# Antibody mutations against a Hexamita inflata ubiquitin-like protein

The target is a ubiquitin-like domain-containing protein from Hexamita inflata, and the sequence may cover just one domain. The site spans a helical stretch, a short strand and nearby loops. The binder is an antibody Fv.

Target sequence: MHKIMLYVNDTPQPLCLNIKNIKKVSQLGEHIVEYFNTNQSDYLLYSIKFFRKGKLIRDIRDIDLEDQLDHNNVITVTLKINSVKLLNSDNFTMFMQSL

Starting design: VH: QVQLTESGPGLVAPSQSLSITCTVSGFSLTEYSVHWVRQPPGKGLEWLVVISPNGNTNYNSALKSRLSISKDNSKSQVFLKMNSLQTDDTAMYYCARFLGDHYWGQGTTLTVSS VL: DIELTQSPATLSVTPGDSVSLSCRASQSVNSFLHWYQQKSHESPRLLIKYITERASGIPSRFSGSGSGTDFTLSINSVETEDFGMYFCQQSFRLPYTFGGGTKLEIK

Predicted starting complex, target first:
Amino acid sequence: MHKIMLYVNDTPQPLCLNIKNIKKVSQLGEHIVEYFNTNQSDYLLYSIKFFRKGKLIRDIRDIDLEDQLDHNNVITVTLKINSVKLLNSDNFTMFMQSL
Amino acid sequence: QVQLTESGPGLVAPSQSLSITCTVSGFSLTEYSVHWVRQPPGKGLEWLVVISPNGNTNYNSALKSRLSISKDNSKSQVFLKMNSLQTDDTAMYYCARFLGDHYWGQGTTLTVSS
Amino acid sequence: DIELTQSPATLSVTPGDSVSLSCRASQSVNSFLHWYQQKSHESPRLLIKYITERASGIPSRFSGSGSGTDFTLSINSVETEDFGMYFCQQSFRLPYTFGGGTKLEIK
Repeated sequence: MHKIMLYVNDTPQPLCLNIKNIKKVSQLGEHIVEYFNTNQSDYLLYSIKFFRKGKLIRDIRDIDLEDQLDHNNVITVTLKINSVKLLNSDNFTMFMQSL
Repeated sequence: QVQLTESGPGLVAPSQSLSITCTVSGFSLTEYSVHWVRQPPGKGLEWLVVISPNGNTNYNSALKSRLSISKDNSKSQVFLKMNSLQTDDTAMYYCARFLGDHYWGQGTTLTVSS
Repeated sequence: DIELTQSPATLSVTPGDSVSLSCRASQSVNSFLHWYQQKSHESPRLLIKYITERASGIPSRFSGSGSGTDFTLSINSVETEDFGMYFCQQSFRLPYTFGGGTKLEIK
């Protein structure tokens, strides 16, 4: 089980999620992008970025989603989309939790 | 082993319809999207359509009026239909999976000719 | 649609040369840029995924670099088996789009 923090459109309160079946940042990224491309025609994803300790991860290959001893080491995912209403969607939350 | 295999009619007359089947193995259509991509002889690759695990579809807007995609999860088959064929629809047609590792079928040739 | 522009259209080289192929995206693809090789009468072969990650079984002479909108495939010491077509592809936004290709041919 791996914890992530998800921010949408710079909202001040992140969604804290537990990821079960995916171990790599790159795998998480591809699943999220596919969701927006195939399941949510009303939502357009403009950008997806990953941070560790506030530092942007530019090369996402081989980076684990592991829980760290320090909570600040949790991977932060930032999305920019055309509507924050996604955060109210049970479908998106259930999708993320299936990962 | 992940495999995708296309089967289709080969030669079709203009104005007729195409039906192509992609049979997959090594993964479930309930877990992965399947895409169709075509390549005219000596030309580049053109994305056509996707069908998602839940059955949602997205079409190349230039071809949307002539394309349809469906699947049978229990048979591990994805079906592409294209109506009103023209000679410039002549191409190699591939089905592919783009999530995780990328896998392509061997392709099936469609020739649209009288 | 995200347009991918490849340059040059053709590279004529002698085996042993090192080359770089360029791909430029019309907008950011957020690391979702991949490279394929295609030989005559074959389906595309994935070389590099996510800008830099070599696919399984791909020799280390192939490498990828770049960010955002500008990407490079490099082949260090071209071998005779490397001649063929090379395409970049983005998977950030539907429709998925491919570059027009770079033909690598023997001089």

Heavy and light chain residues carry the prefixes H: and L:, and unprefixed residues belong to the target. Numbering is sequential along each chain. All structures and binding effects here are computed, and none has been tested experimentally. Each variant is built on the current lead, initially the starting design.

## H:N56Y

H:Asn56 in CDR-H2 hydrogen-bonds to the Thr38 backbone. Does H:N56Y disrupt association with the target?

Yes, association is predicted to suffer, so the lead stays. The variant cannot be placed confidently, but a bulky ring is plausibly a poor substitute for a small amide bonded to backbone.

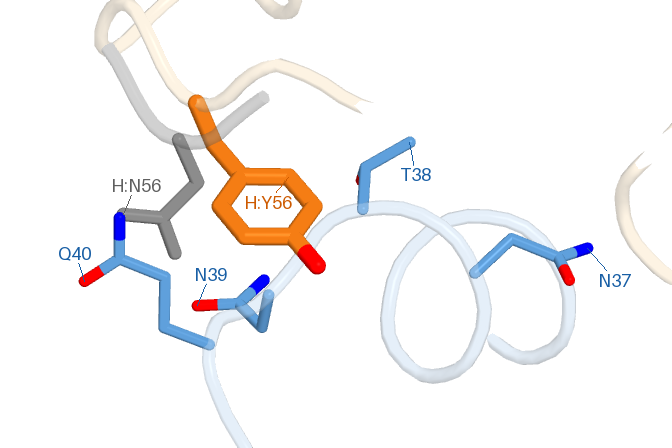
H:N56Y near Asn37 through Gln40, with the old side chain gray, the new one orange and target residues blue. Each close-up shows one of several predicted models, with close polar atoms joined by dashes; the text follows the consensus of the predictions, so the two can differ.

## L:N30D and L:Y96R

L:Asn30 in CDR-L1 hydrogen-bonds to the backbone of Tyr46 and Ile48, while L:Tyr96 in CDR-L3 grazes Asn37. Would this variant hurt the binder's grip?

Yes, it is expected to weaken binding and is dropped. Its pose is uncertain. Aspartate lacks asparagine's hydrogen-bond donor, though the new arginine could equally be responsible.

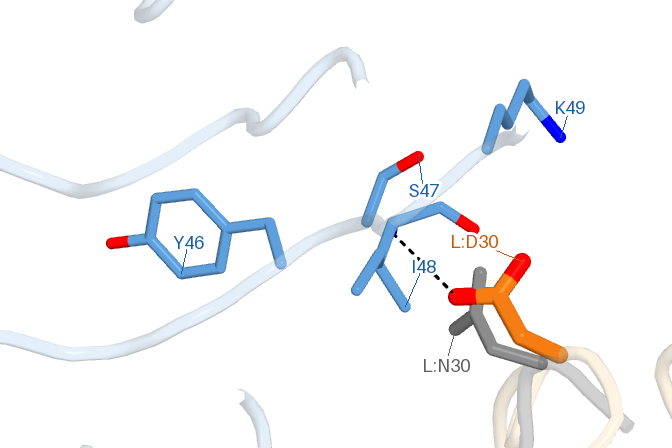
L:N30D beside target residues Tyr46 through Lys49.

## H:S52N

H:Ser52 in CDR-H2 rests against Thr38. The H:S52N variant binds better than the current lead: agree or disagree?

Disagree; it is predicted to bind far worse and is set aside. No reliable pose emerges, so crowding by the larger amide is only a possible explanation.

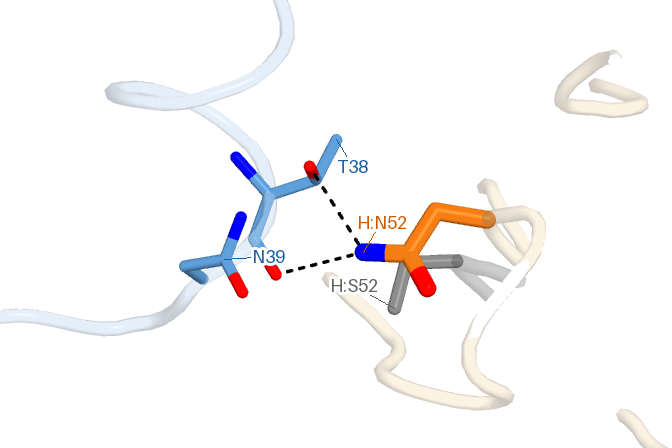
H:S52N beside Thr38 and Asn39.

## L:N30L and L:Y50S

L:Asn30 bonds to the target strand's backbone, and L:Tyr50 in CDR-L2 both packs against and hydrogen-bonds to Glu30. Do these mutations disrupt association?

No, modeled association improves, and this variant becomes the current lead. L:Leu30 packs against Ser47, while L:Ser50 makes no lasting contact. Framework residue L:Lys49 gains a salt bridge to Glu30, and L:Thr52 loses its backbone bond to Arg61. Removing the ring may let the lysine reach the acid, but neither mutation is tested alone.

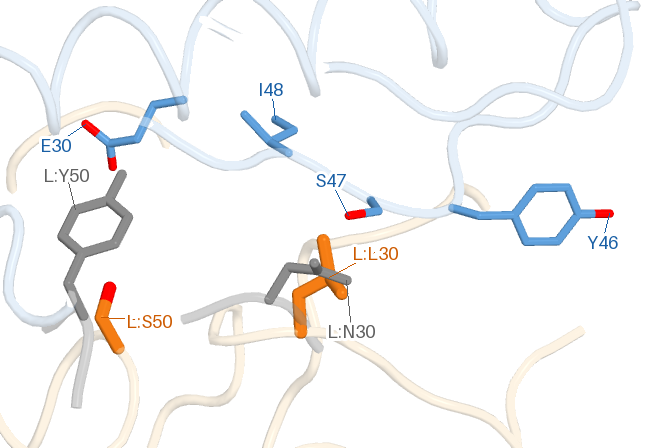
L:N30L and L:Y50S with Glu30 and Tyr46 through Ile48.

## H:V50Y, L:F32S and L:E53Y

H:Val50 in CDR-H2 brushes Thr38. L:Phe32 in CDR-L1 covers Gly29, Glu30 and Val33, and L:Glu53 in CDR-L2 lies against Arg61. Would this variant loosen the grip?

Yes, predicted binding falls sharply, and the lead stands. No dependable pose is found. Serine cannot cover the helix as a ring does, although either new tyrosine may also contribute.

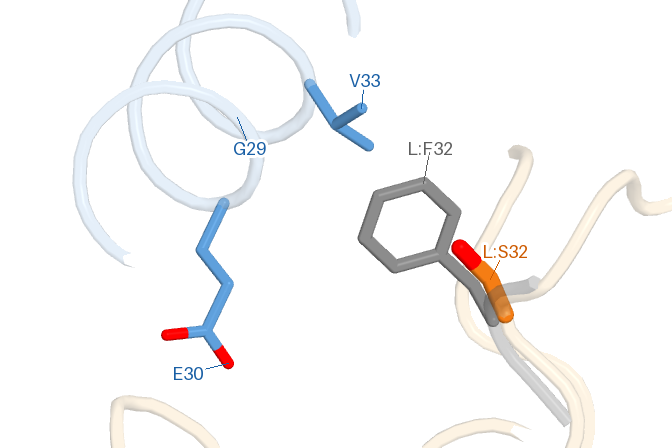
L:F32S overlaid on the earlier design's pose, near Gly29, Glu30 and Val33.

## H:N56H, L:L30I and L:T52V

In the lead, H:Asn56 hydrogen-bonds to Asn39 and the Thr38 backbone, L:Leu30 packs against Ser47, and L:Thr52 in CDR-L2 skims Arg61. This variant is the better binder: agree or disagree?

Disagree; computed binding is weaker, so it is not kept. H:His56 packs against Asn39 without either hydrogen bond, and L:Ile30 only grazes the strand. These losses apparently outweigh L:Val52 packing against Arg61 and new CDR-H2 contacts with Asn37 and Thr38.

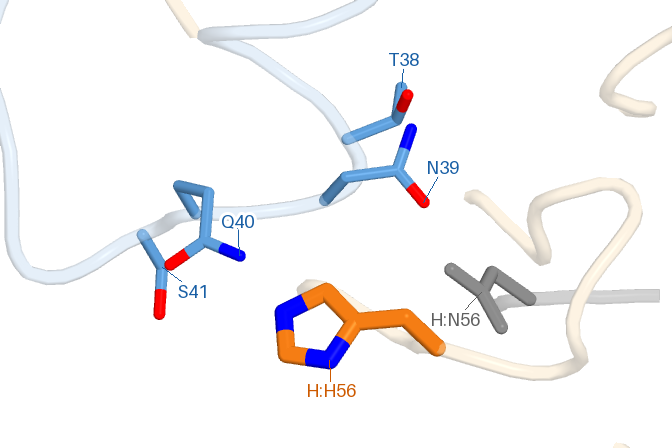
H:N56H beside Thr38 through Ser41.

## H:S33H and H:N56Y

H:Ser33 in CDR-H1 hydrogen-bonds to Glu34, and H:Asn56 bonds to Thr38 and Asn39. Does enlarging both disrupt association?

Yes, severely in the prediction, and the lead is unchanged. The variant has no trustworthy pose. H:N56Y is already unfavorable alone in the starting design, and histidine may not fit where serine meets Glu34.

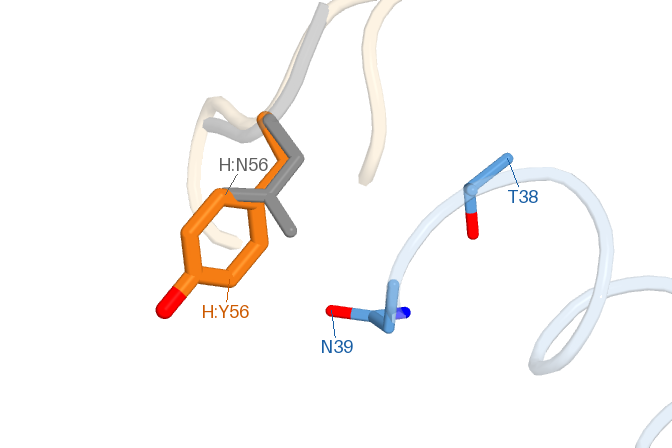
H:N56Y overlaid on the earlier design's pose, beside Thr38 and Asn39.

## H:N58G, L:L30V and L:F32G

H:Asn58 in CDR-H2 lightly touches Asn37 and Thr38. L:Leu30 sits against Ser47, and L:Phe32 against the helix. Would shrinking all three hurt the grip?

Yes, binding is expected to be much weaker, and the variant is discarded. Neither glycine holds a contact, L:Val30 just reaches Ile48, and H:Asn56 loses its bond to the Thr38 backbone. Lost packing is the likely cost, though it cannot be assigned to one mutation.

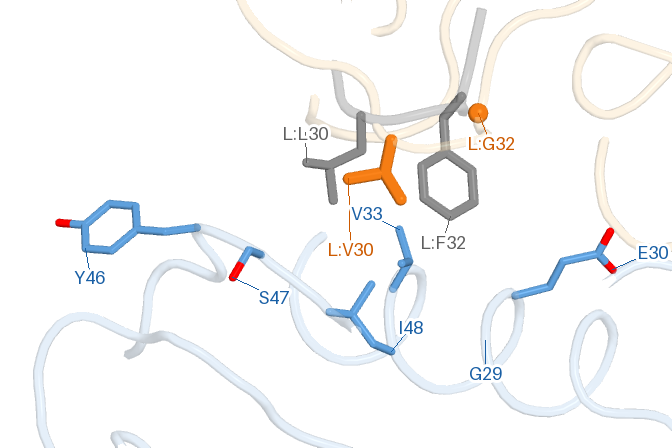
L:F32G and L:L30V with Gly29, Glu30, Val33 and Tyr46 through Ile48.

## L:L94Y

L:Leu94 in CDR-L3 packs against Asn37 and hydrogen-bonds to it through its own backbone. The L:L94Y variant beats the current lead: agree or disagree?

Agree, it is predicted to bind better and takes over as lead. Tyrosine keeps both contacts. H:Ser52 gains a hydrogen bond to Thr38, H:Asn56 swaps its bond there for packing, and H:Asn54 loses its bond to Asn39. The flat ring may suit the Asn37 amide, but the contacts do not clearly explain the gain.

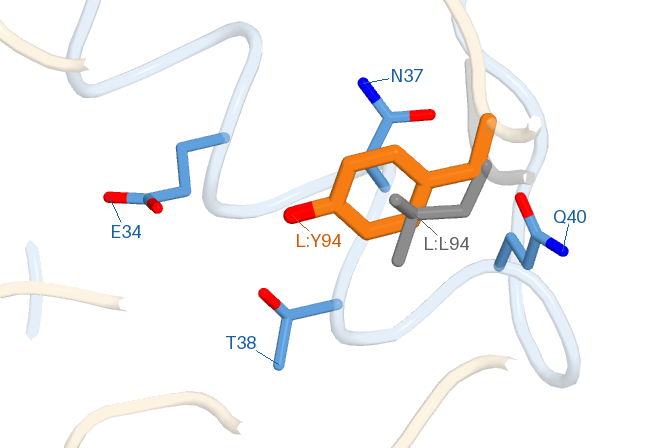
L:L94Y among Glu34, Asn37, Thr38 and Gln40.

## H:G100I, L:F32Y and L:E53W

H:Gly100 in CDR-H3 hardly reaches Glu30. L:Phe32 covers Gly29, Glu30 and Val33, and L:Glu53 rests against Arg61. Do these mutations disrupt association?

No, the model favors association, and all three pass into the new lead. H:Ile100 packs against Gln27 and Glu30, with a backbone hydrogen bond to Glu30. L:Tyr32 retains Glu30 and Val33, while L:Trp53 spreads over Ser26, Ile60 and Arg61. The larger side chains probably bury more surface, though their individual shares are unknown.

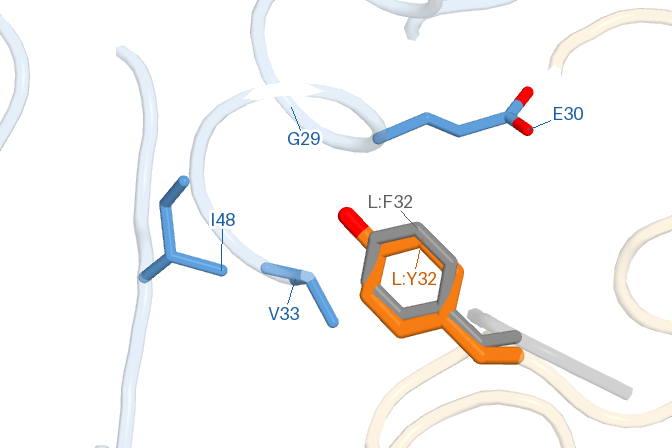
L:F32Y with Gly29, Glu30, Val33 and Ile48.

## H:S33Y, L:F92R and L:Y94L

H:Ser33 bonds to Glu34. L:Phe92 in CDR-L3 packs against Val33, Leu45 and Tyr46, and both it and L:Tyr94 make backbone bonds to Asn37. Would this variant hurt the grip?

Yes, modeled binding drops steeply, so the lead stays. The pose is unresolved. The variant reverses the favorable L:L94Y, puts a charge at a hydrophobic patch and may crowd Glu34, and any of these could matter.

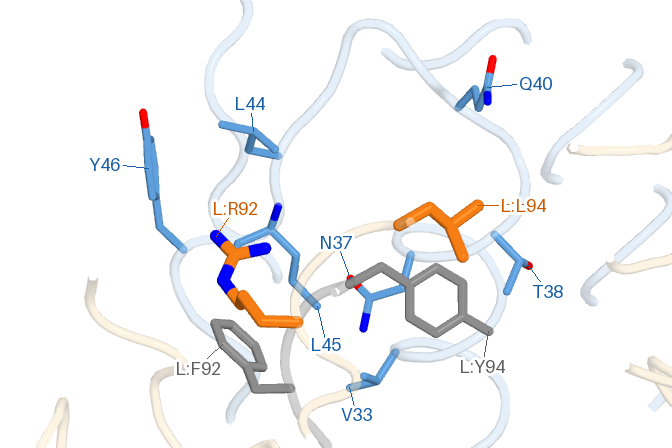
L:F92R and L:Y94L with Val33, Asn37, Thr38, Gln40 and Leu44 through Tyr46.

## L:Y32F, L:F92Y and L:Y94R

L:Tyr32 lies against Glu30 and Val33, L:Phe92 against Val33, Leu45 and Tyr46, and L:Tyr94 against Asn37. This variant improves on the lead: agree or disagree?

Disagree; it is predicted to bind far worse and is dropped. L:Phe32 still covers the helix, and L:Arg94 adds a bond to the Phe36 backbone. L:Tyr92 bonds to the Tyr46 backbone but gives up its packing, and H:Ser33 loses Glu34. The new bonds and some added packing elsewhere seem unable to repay those losses.

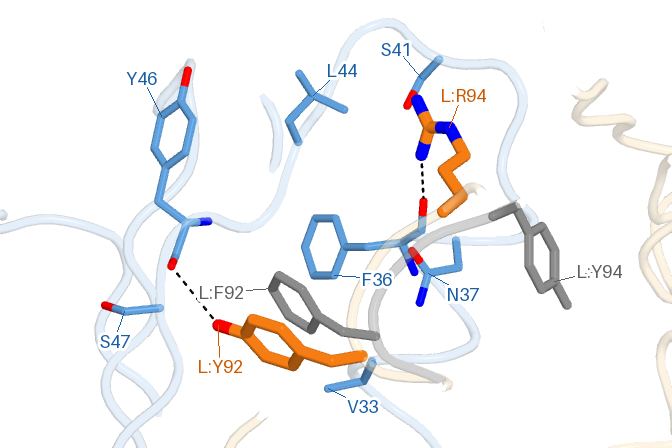
L:F92Y and L:Y94R with Val33, Phe36, Asn37, Ser41, Leu44, Tyr46 and Ser47.

## L:Y94K

L:Tyr94 holds Asn37 through packing and a backbone bond. Does L:Y94K disrupt association?

Yes, computed association weakens, and tyrosine stays. Lysine keeps both contacts, and H:Val50, H:Leu99 and L:Tyr96 gain packing, but L:Phe92 slips off Val33. A flexible, charged chain may support this loop less well than a ring.

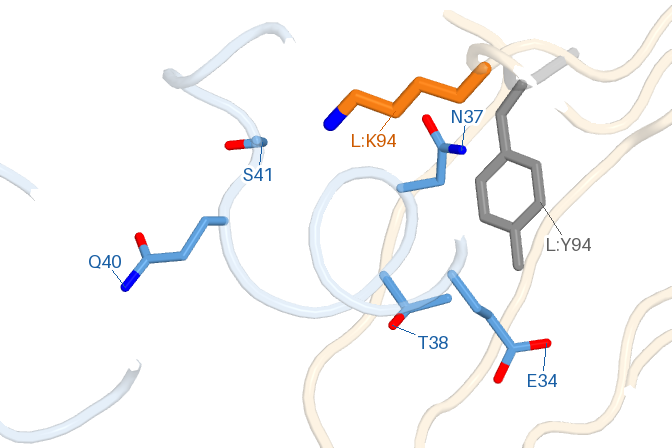
L:Y94K among Glu34, Asn37, Thr38, Gln40 and Ser41.

## H:N58G and L:L30R

H:Asn58 brushes Asn37, Thr38 and Gln40, while L:Leu30 packs against Ser47. Would this pair hurt the grip?

Yes, predicted binding is much weaker, and neither is kept. With no convincing pose, the cause is open: arginine may fit poorly against the strand, or glycine may loosen CDR-H2.

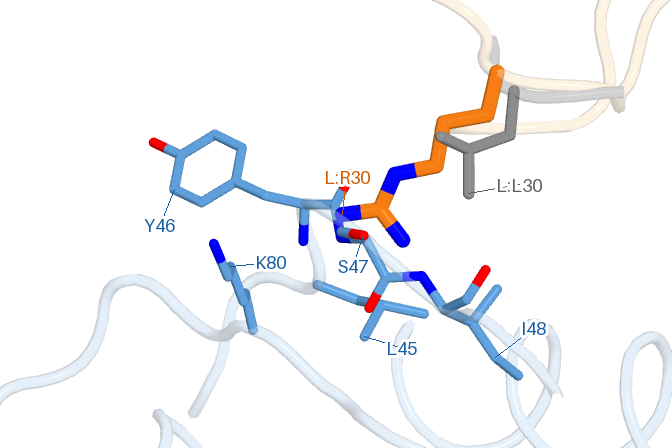
L:L30R overlaid on the earlier design's pose, near Leu45 through Ile48 and Lys80.

## H:N54S and L:F92Y

H:Asn54 in CDR-H2 grazes Thr38, and L:Phe92 covers Val33, Leu45 and Tyr46. This variant outperforms the lead: agree or disagree?

Disagree; it is expected to bind far worse and is set aside. H:Ser54 skims Asn39. L:Tyr92 bonds to the Leu45 backbone and again loses its packing. L:Tyr94 gains Thr38, but L:Thr52 loses a bond it makes to Arg61 in the lead. The added hydroxyl appears to draw the ring off its hydrophobic patch, although L:F92Y is never tested alone.

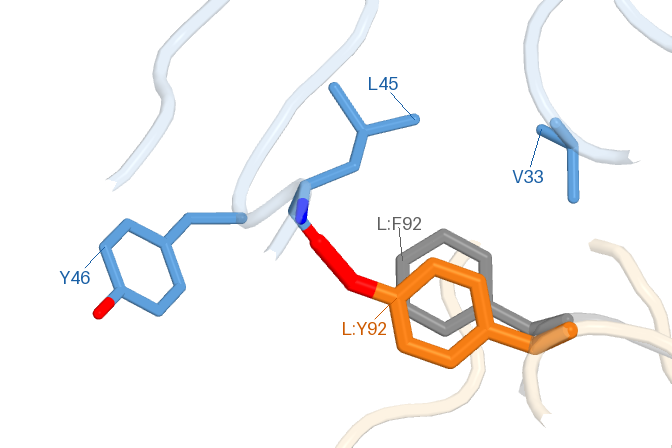
L:F92Y with Val33, Leu45 and Tyr46.

## H:S52D, H:N58D and H:L99I

H:Ser52 and H:Asn58 both lightly touch Thr38 in the lead, and H:Leu99 in CDR-H3 packs against Glu30 and Glu34. Do these mutations disrupt association?

Yes, the predicted loss is large, and the lead stands. The binder's placement is uncertain. Added acids may be unwelcome near an already acidic helix, and isoleucine's earlier branch may spoil the leucine's fit.

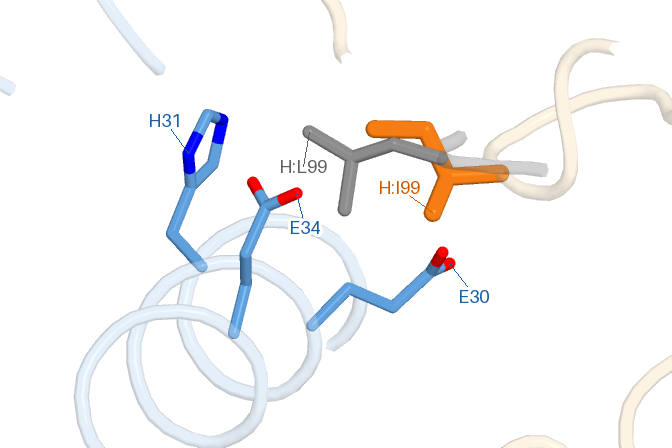
H:L99I overlaid on the earlier design's pose, near Glu30, His31 and Glu34.

## H:I100K and L:W53L

H:Ile100 packs against Gln27 and Glu30, and L:Trp53 covers Ser26, Ile60 and Arg61. Would this variant hurt the grip?

Yes, modeled binding weakens greatly, and it is discarded. The pose shifts. H:Lys100 keeps Gln27 and the backbone bond to Glu30, but forms no salt bridge and stops packing against that acid. L:Leu53 reaches only Arg61. Reduced coverage at both positions is the likely cause.

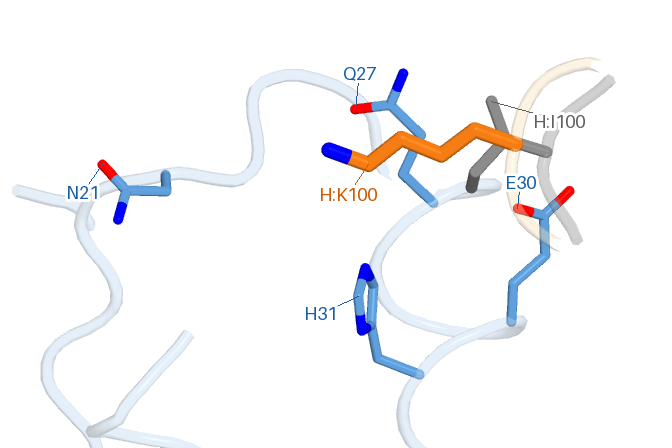
H:I100K with Asn21, Gln27, Glu30 and His31.

## L:K49H

L:Lys49 in the framework forms a salt bridge with Glu30. The L:K49H variant is the better binder: agree or disagree?

Disagree; it is predicted to bind far worse, so lysine stays. Histidine offers Glu30 only a hydrogen bond, while L:Thr52 loses its Arg61 bond and L:Phe92 loses Tyr46. This single mutation suggests that lysine's charge and reach help seat the light chain.

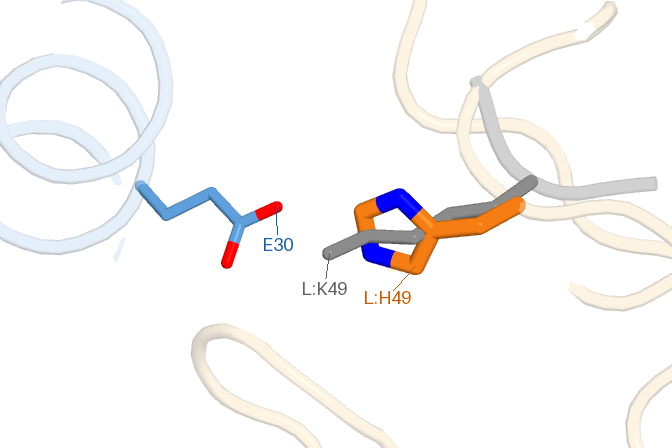
L:K49H beside Glu30.

## What the predictions favor

The best design overall carries H:G100I, L:N30L, L:F32Y, L:Y50S, L:E53W and L:L94Y. It is predicted to bind far better than the start, with a confidently modeled interface.

Final design: VH: QVQLTESGPGLVAPSQSLSITCTVSGFSLTEYSVHWVRQPPGKGLEWLVVISPNGNTNYNSALKSRLSISKDNSKSQVFLKMNSLQTDDTAMYYCARFLIDHYWGQGTTLTVSS VL: DIELTQSPATLSVTPGDSVSLSCRASQSVLSYLHWYQQKSHESPRLLIKSITWRASGIPSRFSGSGSGTDFTLSINSVETEDFGMYFCQQSFRYPYTFGGGTKLEIK

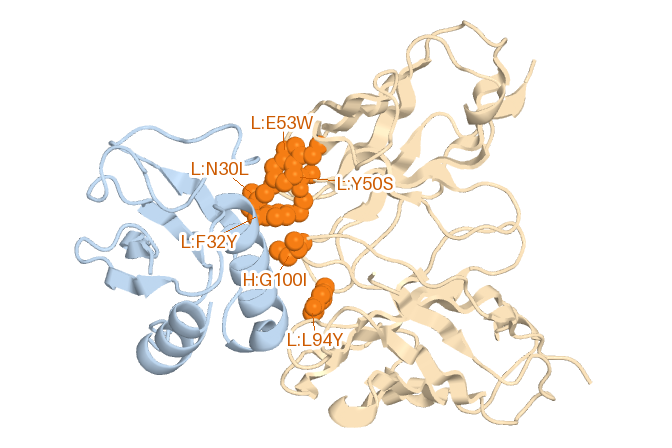
The whole final complex, with the target pale blue, the binder pale orange and side chains that differ from the start as orange spheres.

The predictions favor surrounding Glu30 with a positive charge from L:Lys49 and packing from H:Leu99, H:Ile100 and L:Tyr32. They favor phenylalanine at L:92 over Val33, Leu45 and Tyr46, tyrosine at L:94 against Asn37, and tryptophan at L:53 across Ser26, Ile60 and Arg61. Leucine at L:30 covers Ser47, and L:Arg93 holds Leu44 and Leu45. Small polar residues suit H:33 beside Glu34, and H:52 and H:56 near Thr38.

They discourage enlarging those small residues, removing the ring at L:32, adding a hydroxyl or charge at L:92, placing a positive charge at L:94, and giving up the Glu30 salt bridge. The firmest evidence comes from single mutations at H:52, H:56, L:49 and L:94, while the other preferences are inferred from combined changes or modeled contacts.